Designing a nanobody against an FHA domain protein

The starting design is a nanobody set against an FHA domain-containing protein from Selenomonadaceae. All structures and outcomes here are computer predictions, with none measured.

The target sequence: MPIMEKQHFGKVQIVEGLDKGMKVEVGSKRINIGRRESNELPLTDMNTSRLHAYVIYEEGNHVLHDAKSLNGTYVNGHRITRKILCSGDRIKVGNTIILYEVN

The starting nanobody: QVQLQESGGGLVQAGDSLRLSCTTSGSTSGIQRNGWFRQAPGEEREFGASILRSGKTFYADSVKGRFTISRDNAKNTVYLQMNSLKAEDTAVYYCAAIEEIPYYGGTLIIYWGQGTQVTVSS

In silico complex, binder last:
């Protein structure tokens, strides 16, 4: 029986900050977030680290990790090192707010 | 020093197309990405599209599928092709260049053009 990989589609969309309006699809691929241009979500926010945070897919969930950022990663106002994302979560990195949504 | 000059704005009707250009003068070797941002009356400036040194592009959801960013490195010019324009696209459009200074952790410098008005009437 062939095993078909189900694509788990979500998105991260910037809703506050200079990059407001920028959106990236979130599936099984790791999404790096920060100032570095090679990141999947490259920010222009000077208050973010080059690699600030990342999202990975684990066991049916998107999981957000802080990547030892200088200013911290916050979800719904709470500082985190690791959080399983729920649709509607608001992620703050520097002055940028990112909305996570499941399709 | 990097300087940016936009051109191509104007008054058009809904459904029309318009192409914006942004020419860069000065030293461009440190520019890691170029972008187009827009600011509607009473709103904050917001991201429209960007193109990385690698050629990878990003678009705001509101313009994806209608706008295309491109770059001609020989002419130091970045373009925004805007198709199927809507009244909600009315804004001042700013081109931007983002330079990374690689000293001690990398600092970003954002250079802005003066802006070009795009007005879409129904």
């Amino acid at each position: 029986m062939p095993i078909m990989e189900k694509q788990h589609f979500g998105k991260v969309q910037i809703v506050e900050g200079l990059d407001k309006g920028m959106k990236v699809e979130v599936g099984s691929k790791r999404i790096n977030i920060g100032r570095r241009e090679s990141n999947e979500l490259p920010l222009t926010d000077m208050n973010t680290s080059r690699l600030h945070a990342y999202v990975i897919y684990e066991e049916g969930n998107h999981v957000l990790h802080d990547a030892k950022s200088l200013n911290g990663t916050y979800v719904n106002g709470h500082r985190i090192t690791r959080k399983i994302l729920c649709s509607g979560d608001r992620i703050k990195v520097g002055n940028t707010i990112i909305l996570y949504e499941v399709n | 020093q990097v300087q940016l000059q936009e051109s191509g704005g104007g008054l058009v009707q809904a459904g029309d197309s318009l192409r914006l250009s942004c020419t860069t003068s000065g030293s461009t070797s440190g520019i890691q990405r170029n972008g187009w941002f827009r600011q509607a009356p009473g709103e904050e400036r917001e991201f429209g599209a960007s193109i990385l040194r690698s050629g990878k592009t990003f678009y705001a959801d509101s313009v994806k599928g209608r706008f295309t960013i491109s770059r001609d490195n020989a002419k130091n010019t970045v373009y925004l092709q805007m198709n199927s324009l809507k009244a909600e696209d009315t804004a001042v459009y700013y081109c931007a260049a983002i330079e990374e200074i690689p000293y001690y952790g990398g600092t970003l410098i954002i250079y802005w053009g003066q802006g070009t008005q795009v007005t879409v009437s129904s």

Residues are numbered sequentially along each chain, without an antibody scheme. The nanobody sits mostly on target loops. Its CDR3 lies against the target's Arg35, Thr44, Met46 and Arg50, while CDR1 and CDR2 meet Glu37 and Pro42. Its framework covers the target's stretch from Leu18 to Lys23. Each mutant is made from the running best, initially this design, and compared with it.

What happens if CDR3 takes three aromatics: glycine 105 to tyrosine, leucine 108 to phenylalanine and isoleucine 110 to tyrosine? Result: the modelled interaction gets much weaker, and the mutant cannot be placed reliably. Gly105 had a backbone hydrogen bond to the target's Arg35, Leu108 lay against Arg35, Thr44 and Met46, and Ile110 grazed Leu18 and Thr44. The rings may crowd this surface, but none can be singled out.

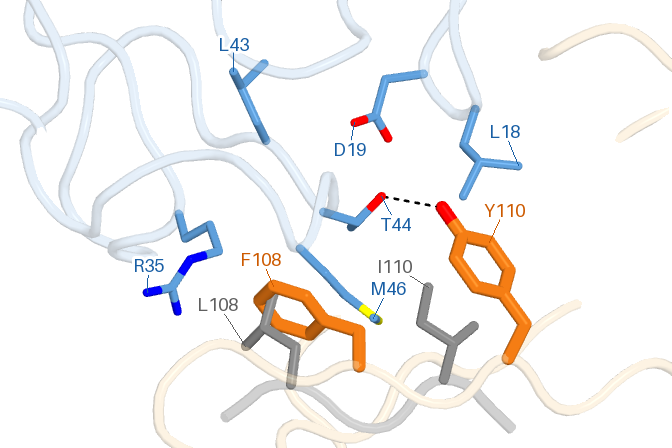
Leucine 108 to phenylalanine and isoleucine 110 to tyrosine near Leu18, Arg35, Thr44 and Met46, with old side chains gray, new ones orange and target residues blue. Dashes in these pictures mark polar contacts in a single prediction; the description keeps to bonds found in a majority of the models.

What about threonine 107 to isoleucine, also in CDR3? Result: the modelled interaction is essentially unchanged. Both side chains rest against the target's Met46, so trading a hydroxyl for more hydrocarbon seems to matter little. The starting design stays.

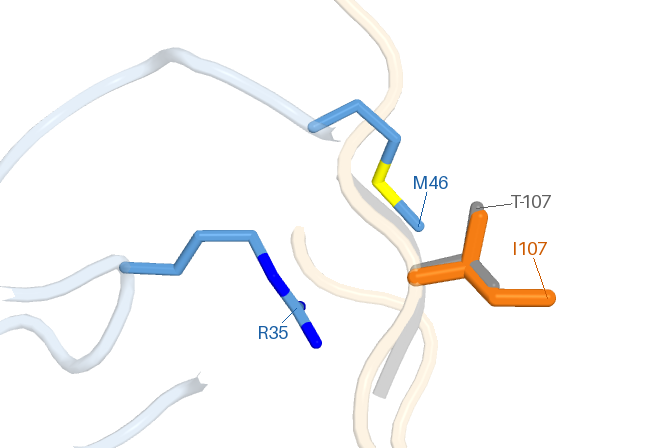
Threonine 107 to isoleucine, with the target's Arg35 and Met46.

How does the nanobody take glutamine 32 to histidine in CDR1, with lysine 56 to asparagine and phenylalanine 58 to isoleucine in CDR2? Result: the modelled interaction weakens. His32 only brushes the target's Glu37, Asn56 loses lysine's faint touch on Glu40, and Ile58 keeps Met22 and Pro42 but misses Val24. Framework contacts with the target's Leu18 and Gly21 also go. Despite gains elsewhere, the thinner coverage may explain the decline.

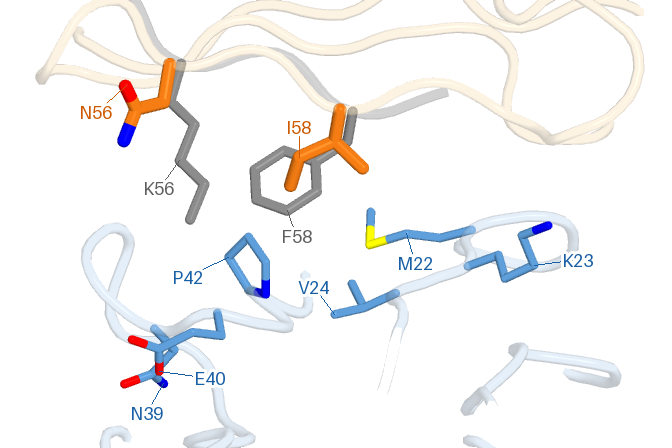
Phenylalanine 58 to isoleucine and lysine 56 to asparagine, near the target's Met22, Val24, Glu40 and Pro42.

Suppose we change arginine 33 to serine in CDR1, along with isoleucine 110 to asparagine? Result: a far weaker modelled interaction, with no dependable placement. Arg33 had hydrogen-bonded to the target backbone at Arg35, Pro42 and Leu43, a span serine is too short to cover. That is a plausible cause, though Ile110 changes too.

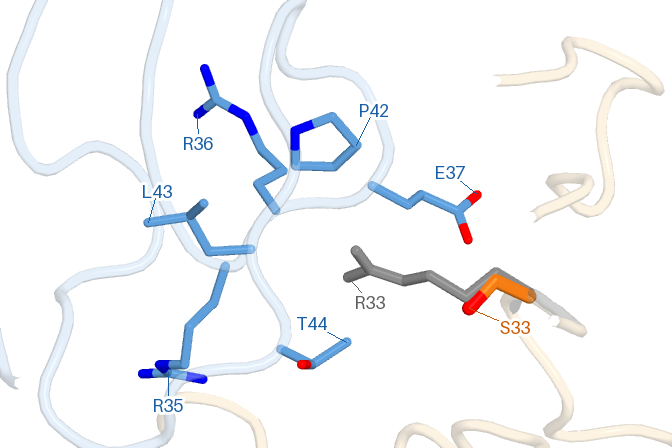
Arginine 33 to serine, laid onto the earlier design's pose, near the target's Arg35, Pro42 and Leu43.

What do arginine 33 to lysine and leucine 108 to arginine do together? Result: the modelled interaction again gets much weaker, and the binding geometry is uncertain. Lysine keeps the charge but lacks arginine's broad fan of hydrogen bond donors. Arg108 would also bring positive charge beside the target's Arg35, where leucine offered a nonpolar surface. Either could be responsible.

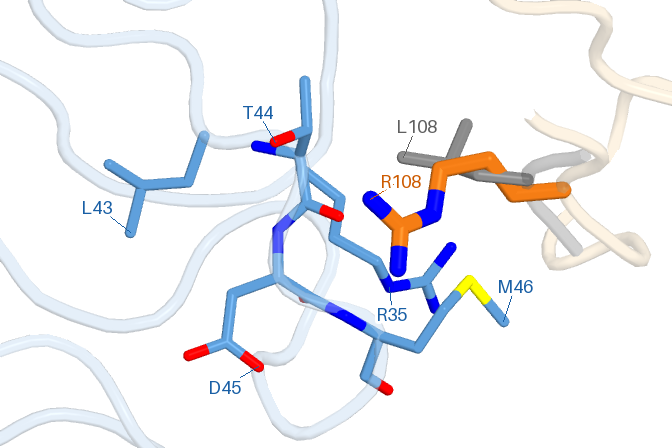
Leucine 108 to arginine, laid onto the earlier design's pose, near the target's Arg35, Thr44 and Met46.

And phenylalanine 58 to leucine on its own? Result: little change in the modelled interaction. Leucine holds the target's Met22 and Pro42 and gives up Val24, suggesting that neither the ring nor that contact is essential. The running best keeps phenylalanine.

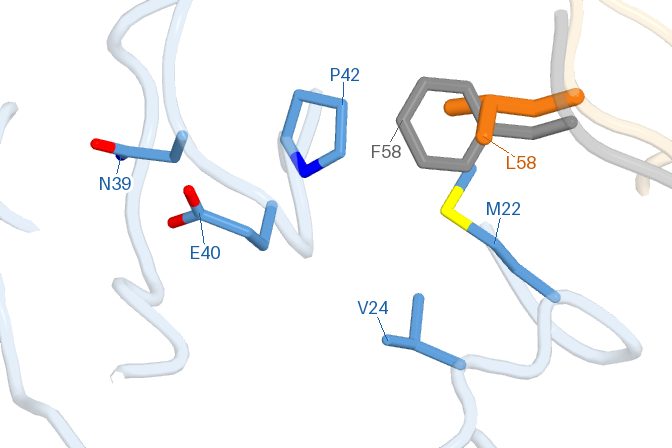
Phenylalanine 58 to leucine, with the target's Met22, Val24 and Pro42.

What follows from glutamate 100 to glutamine with leucine 108 to tyrosine, both in CDR3? Result: the modelled interaction weakens sharply, leaving no trustworthy pose. Neutral glutamine cannot keep Glu100's salt bridge to the target's Arg50, and tyrosine may be too bulky for leucine's place by Thr44 and Met46. Their effects cannot be separated.

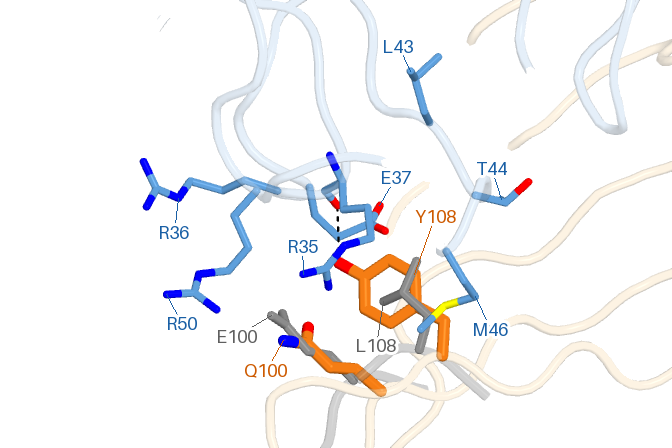
Leucine 108 to tyrosine and glutamate 100 to glutamine, near the target's Arg35, Thr44, Met46 and Arg50.

How does glycine 106 to glutamate fare in CDR3? Result: the modelled interaction gets weaker. Yet the backbone hydrogen bond to the target's Arg35 survives, and glutamate adds a salt bridge to Arg50. The contacts do not explain the loss; perhaps the loop needs glycine's conformational freedom.

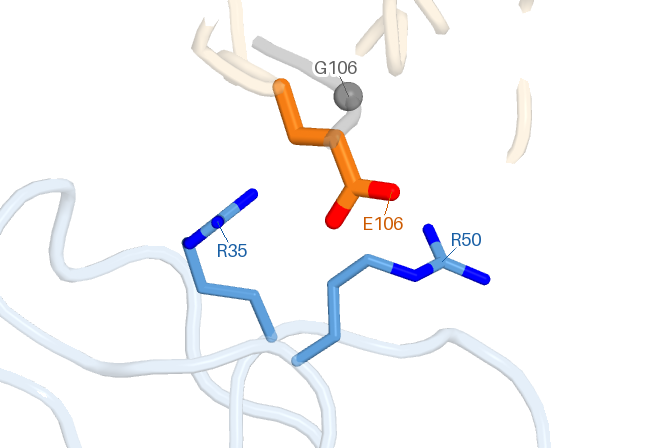
Glycine 106 to glutamate, with the target's Arg35 and Arg50.

What if glycine 106 to glutamate comes with phenylalanine 58 to isoleucine? Result: the modelled interaction is much weaker, and the nanobody's position is unresolved. The pair alters both the CDR3 stretch at the target's Arg35 and the cover over Met22, Val24 and Pro42. Since Glu106 alone costs less, isoleucine appears to add to the damage.

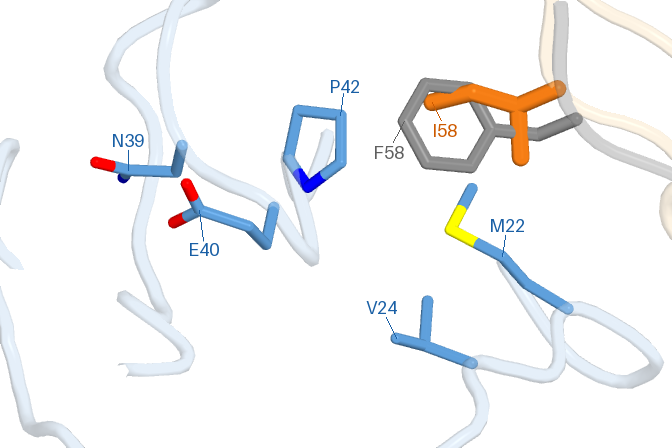
Phenylalanine 58 to isoleucine, near the target's Met22, Val24 and Pro42.

Where does glutamine 32 to aspartate lead when paired with threonine 107 to isoleucine? Result: the modelled interaction gets stronger, and this mutant becomes the running best. Asp32 lies against the target's Glu37 as glutamine did, while Ile107 loses steady contact. The nanobody's Arg33 shifts from Pro42 toward Glu37, and Leu108 leaves Met46. Ile107 alone made no difference, which points to Asp32, though the contacts do not show why an acid helps beside another acid.

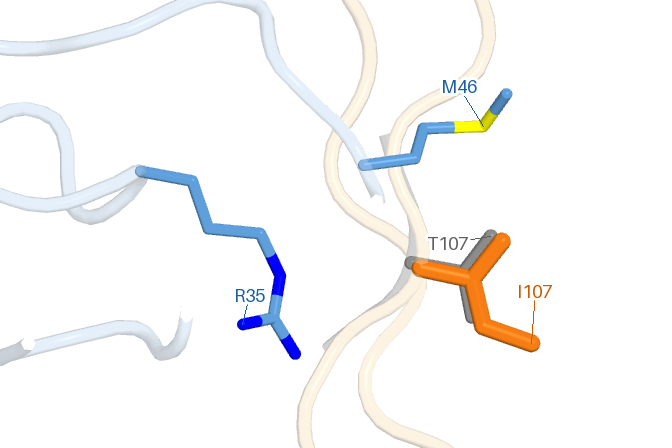
Threonine 107 to isoleucine, shown beside the target's Arg35 and Met46.

What about arginine 33 to aspartate, with serine 54 to arginine in CDR2? Result: a much weaker modelled interaction, without a credible pose. Aspartate cannot donate Arg33's hydrogen bonds to the target backbone at Arg35 and Leu43, and it may repel Glu37. Ser54 only skimmed Glu37, and the effect of enlarging it is not isolated.

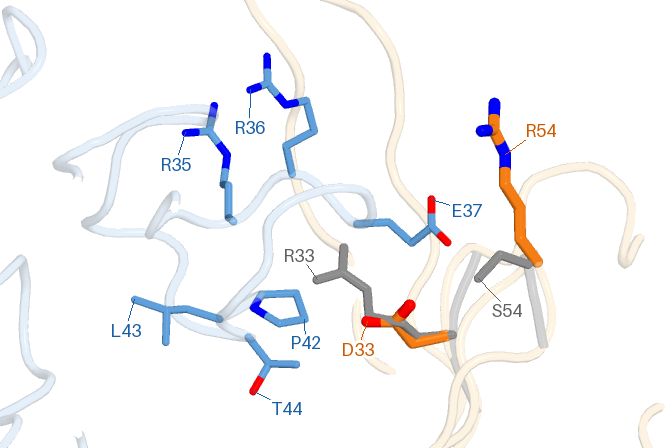
Arginine 33 to aspartate and serine 54 to arginine, laid onto the earlier design's pose, near the target's Arg35, Glu37 and Leu43.

Does lysine 56 to arginine make a difference? Result: the modelled interaction strengthens, and the substitution is carried forward. Lysine hardly reached the target's Glu40, whereas arginine lies along it and hydrogen-bonds to the backbone of Asn39 and Glu40. With charge unchanged, the likely advantage is the reach and multiple donors of the guanidinium group.

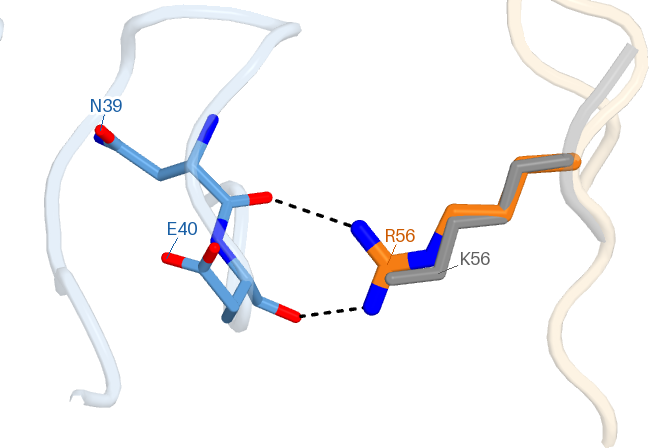
Lysine 56 to arginine, with the target's Asn39 and Glu40.

What comes of leucine 52 to isoleucine and arginine 53 to tyrosine in CDR2, plus leucine 108 to glycine? Result: the modelled interaction gets far weaker. Ile52 keeps the target's Glu37 but loses Pro42, and Tyr53 preserves a backbone hydrogen bond to Glu37. Leu108 covered Arg35, Thr44 and, in the running best, Met46 again; glycine scarcely meets that patch. Lost nonpolar packing probably outweighs the new contacts elsewhere.

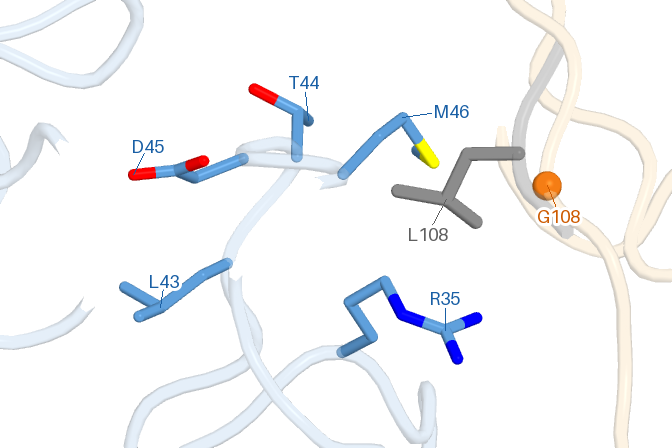
Leucine 108 to glycine, near the target's Arg35, Thr44 and Met46.

How do proline 102 to glutamate and glycine 106 to aspartate behave in CDR3? Result: the modelled interaction is weaker. Proline had no steady contact, while Glu102 forms a salt bridge with the target's Arg36 and touches Arg50. Asp106, however, loses the backbone hydrogen bond to Arg35. This fits a preference for glycine at 106, without proving it.

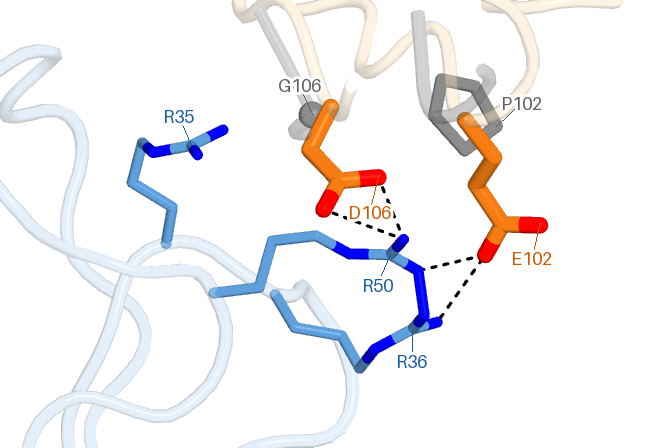
Glycine 106 to aspartate and proline 102 to glutamate, with the target's Arg35, Arg36 and Arg50.

And if proline 102 to glutamate comes instead with isoleucine 98 to valine and glutamate 100 to aspartate? Result: a stronger modelled interaction, and all three CDR3 substitutions join the running best. Val98 keeps the contact with the target's Thr44. Asp100 forms salt bridges with both Arg35 and Arg50, where glutamate bridged only Arg50, and Glu102 now pairs with Arg50 too. Matching acids to this basic patch probably helps, although the credit cannot be divided.

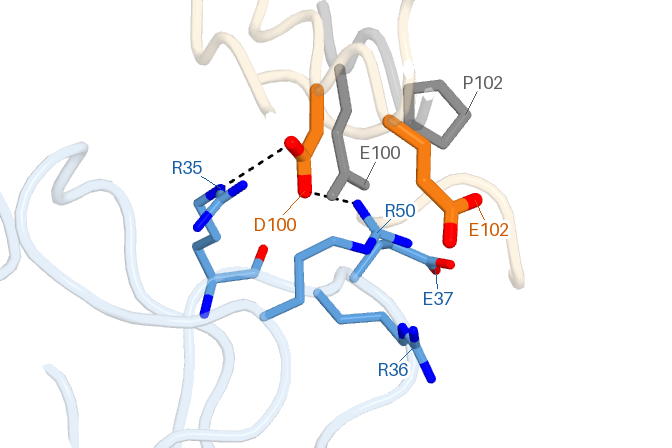
Glutamate 100 to aspartate and proline 102 to glutamate, with the target's Arg35, Arg36 and Arg50.

What happens with phenylalanine 58 to leucine, valine 98 to isoleucine and glutamate 99 to alanine? Result: the modelled interaction holds about level, so the running best stays. Leu58 again gives up the target's Val24, Ile98 still meets Thr44, and position 99 has no steady contact either way. The nanobody's Glu102 loses its salt bridge to Arg50, while Asp100 adds contact there, perhaps compensating.

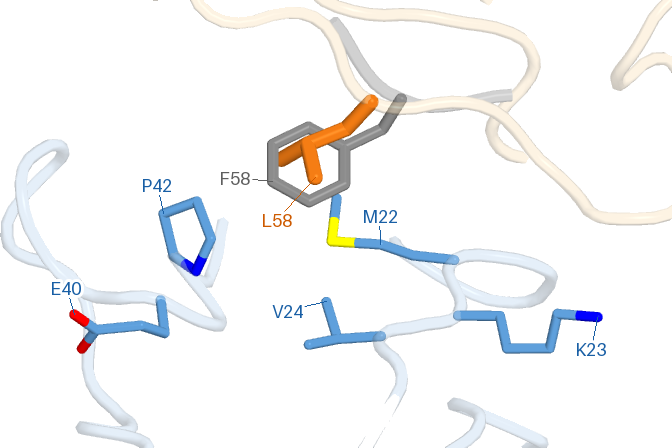
Phenylalanine 58 to leucine, near the target's Met22, Val24 and Pro42.

The best design overall carries Asp32, Arg56, Val98, Asp100, Glu102 and Ile107. Its modelled interaction is much stronger than the starting design's, and its interface is predicted with confidence.

Its sequence: QVQLQESGGGLVQAGDSLRLSCTTSGSTSGIDRNGWFRQAPGEEREFGASILRSGRTFYADSVKGRFTISRDNAKNTVYLQMNSLKAEDTAVYYCAAVEDIEYYGGILIIYWGQGTQVTVSS

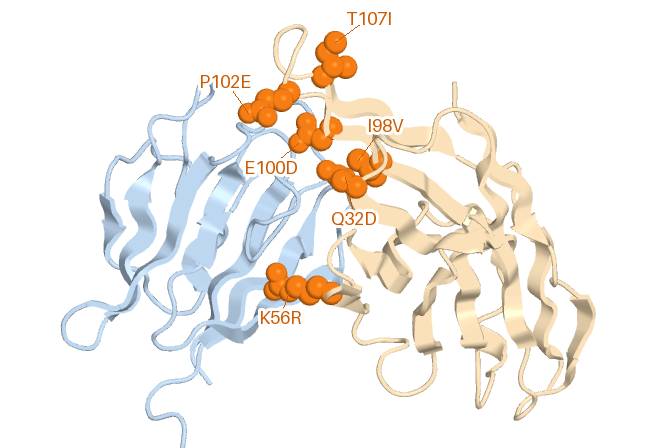
The whole final complex, with the target pale blue, the nanobody pale orange and side chains that differ from the start as orange spheres.

So what does this target want? The predictions favor arginines at nanobody positions 33 and 56 that donate hydrogen bonds to the target's loop backbone, with aspartate at 32. They favor acids at 100 and 102 facing the target's Arg35 and Arg50, and leucine at 108 over Thr44 and Met46. Phenylalanine or leucine suits 58, over the target's Met22 and Pro42, while valine or isoleucine serves at 98. The framework's Phe37, Phe47 and Trp112 cover the target's Leu18 to Met22, and its Asp61 pairs with Lys23, though these were never varied.

The predictions argue against an acid in place of Gly106, even one that makes a salt bridge, and against isoleucine at 58. They also discourage replacing Arg33 or Leu108: every such mutant has a much weaker modelled interaction, although each carries other substitutions too.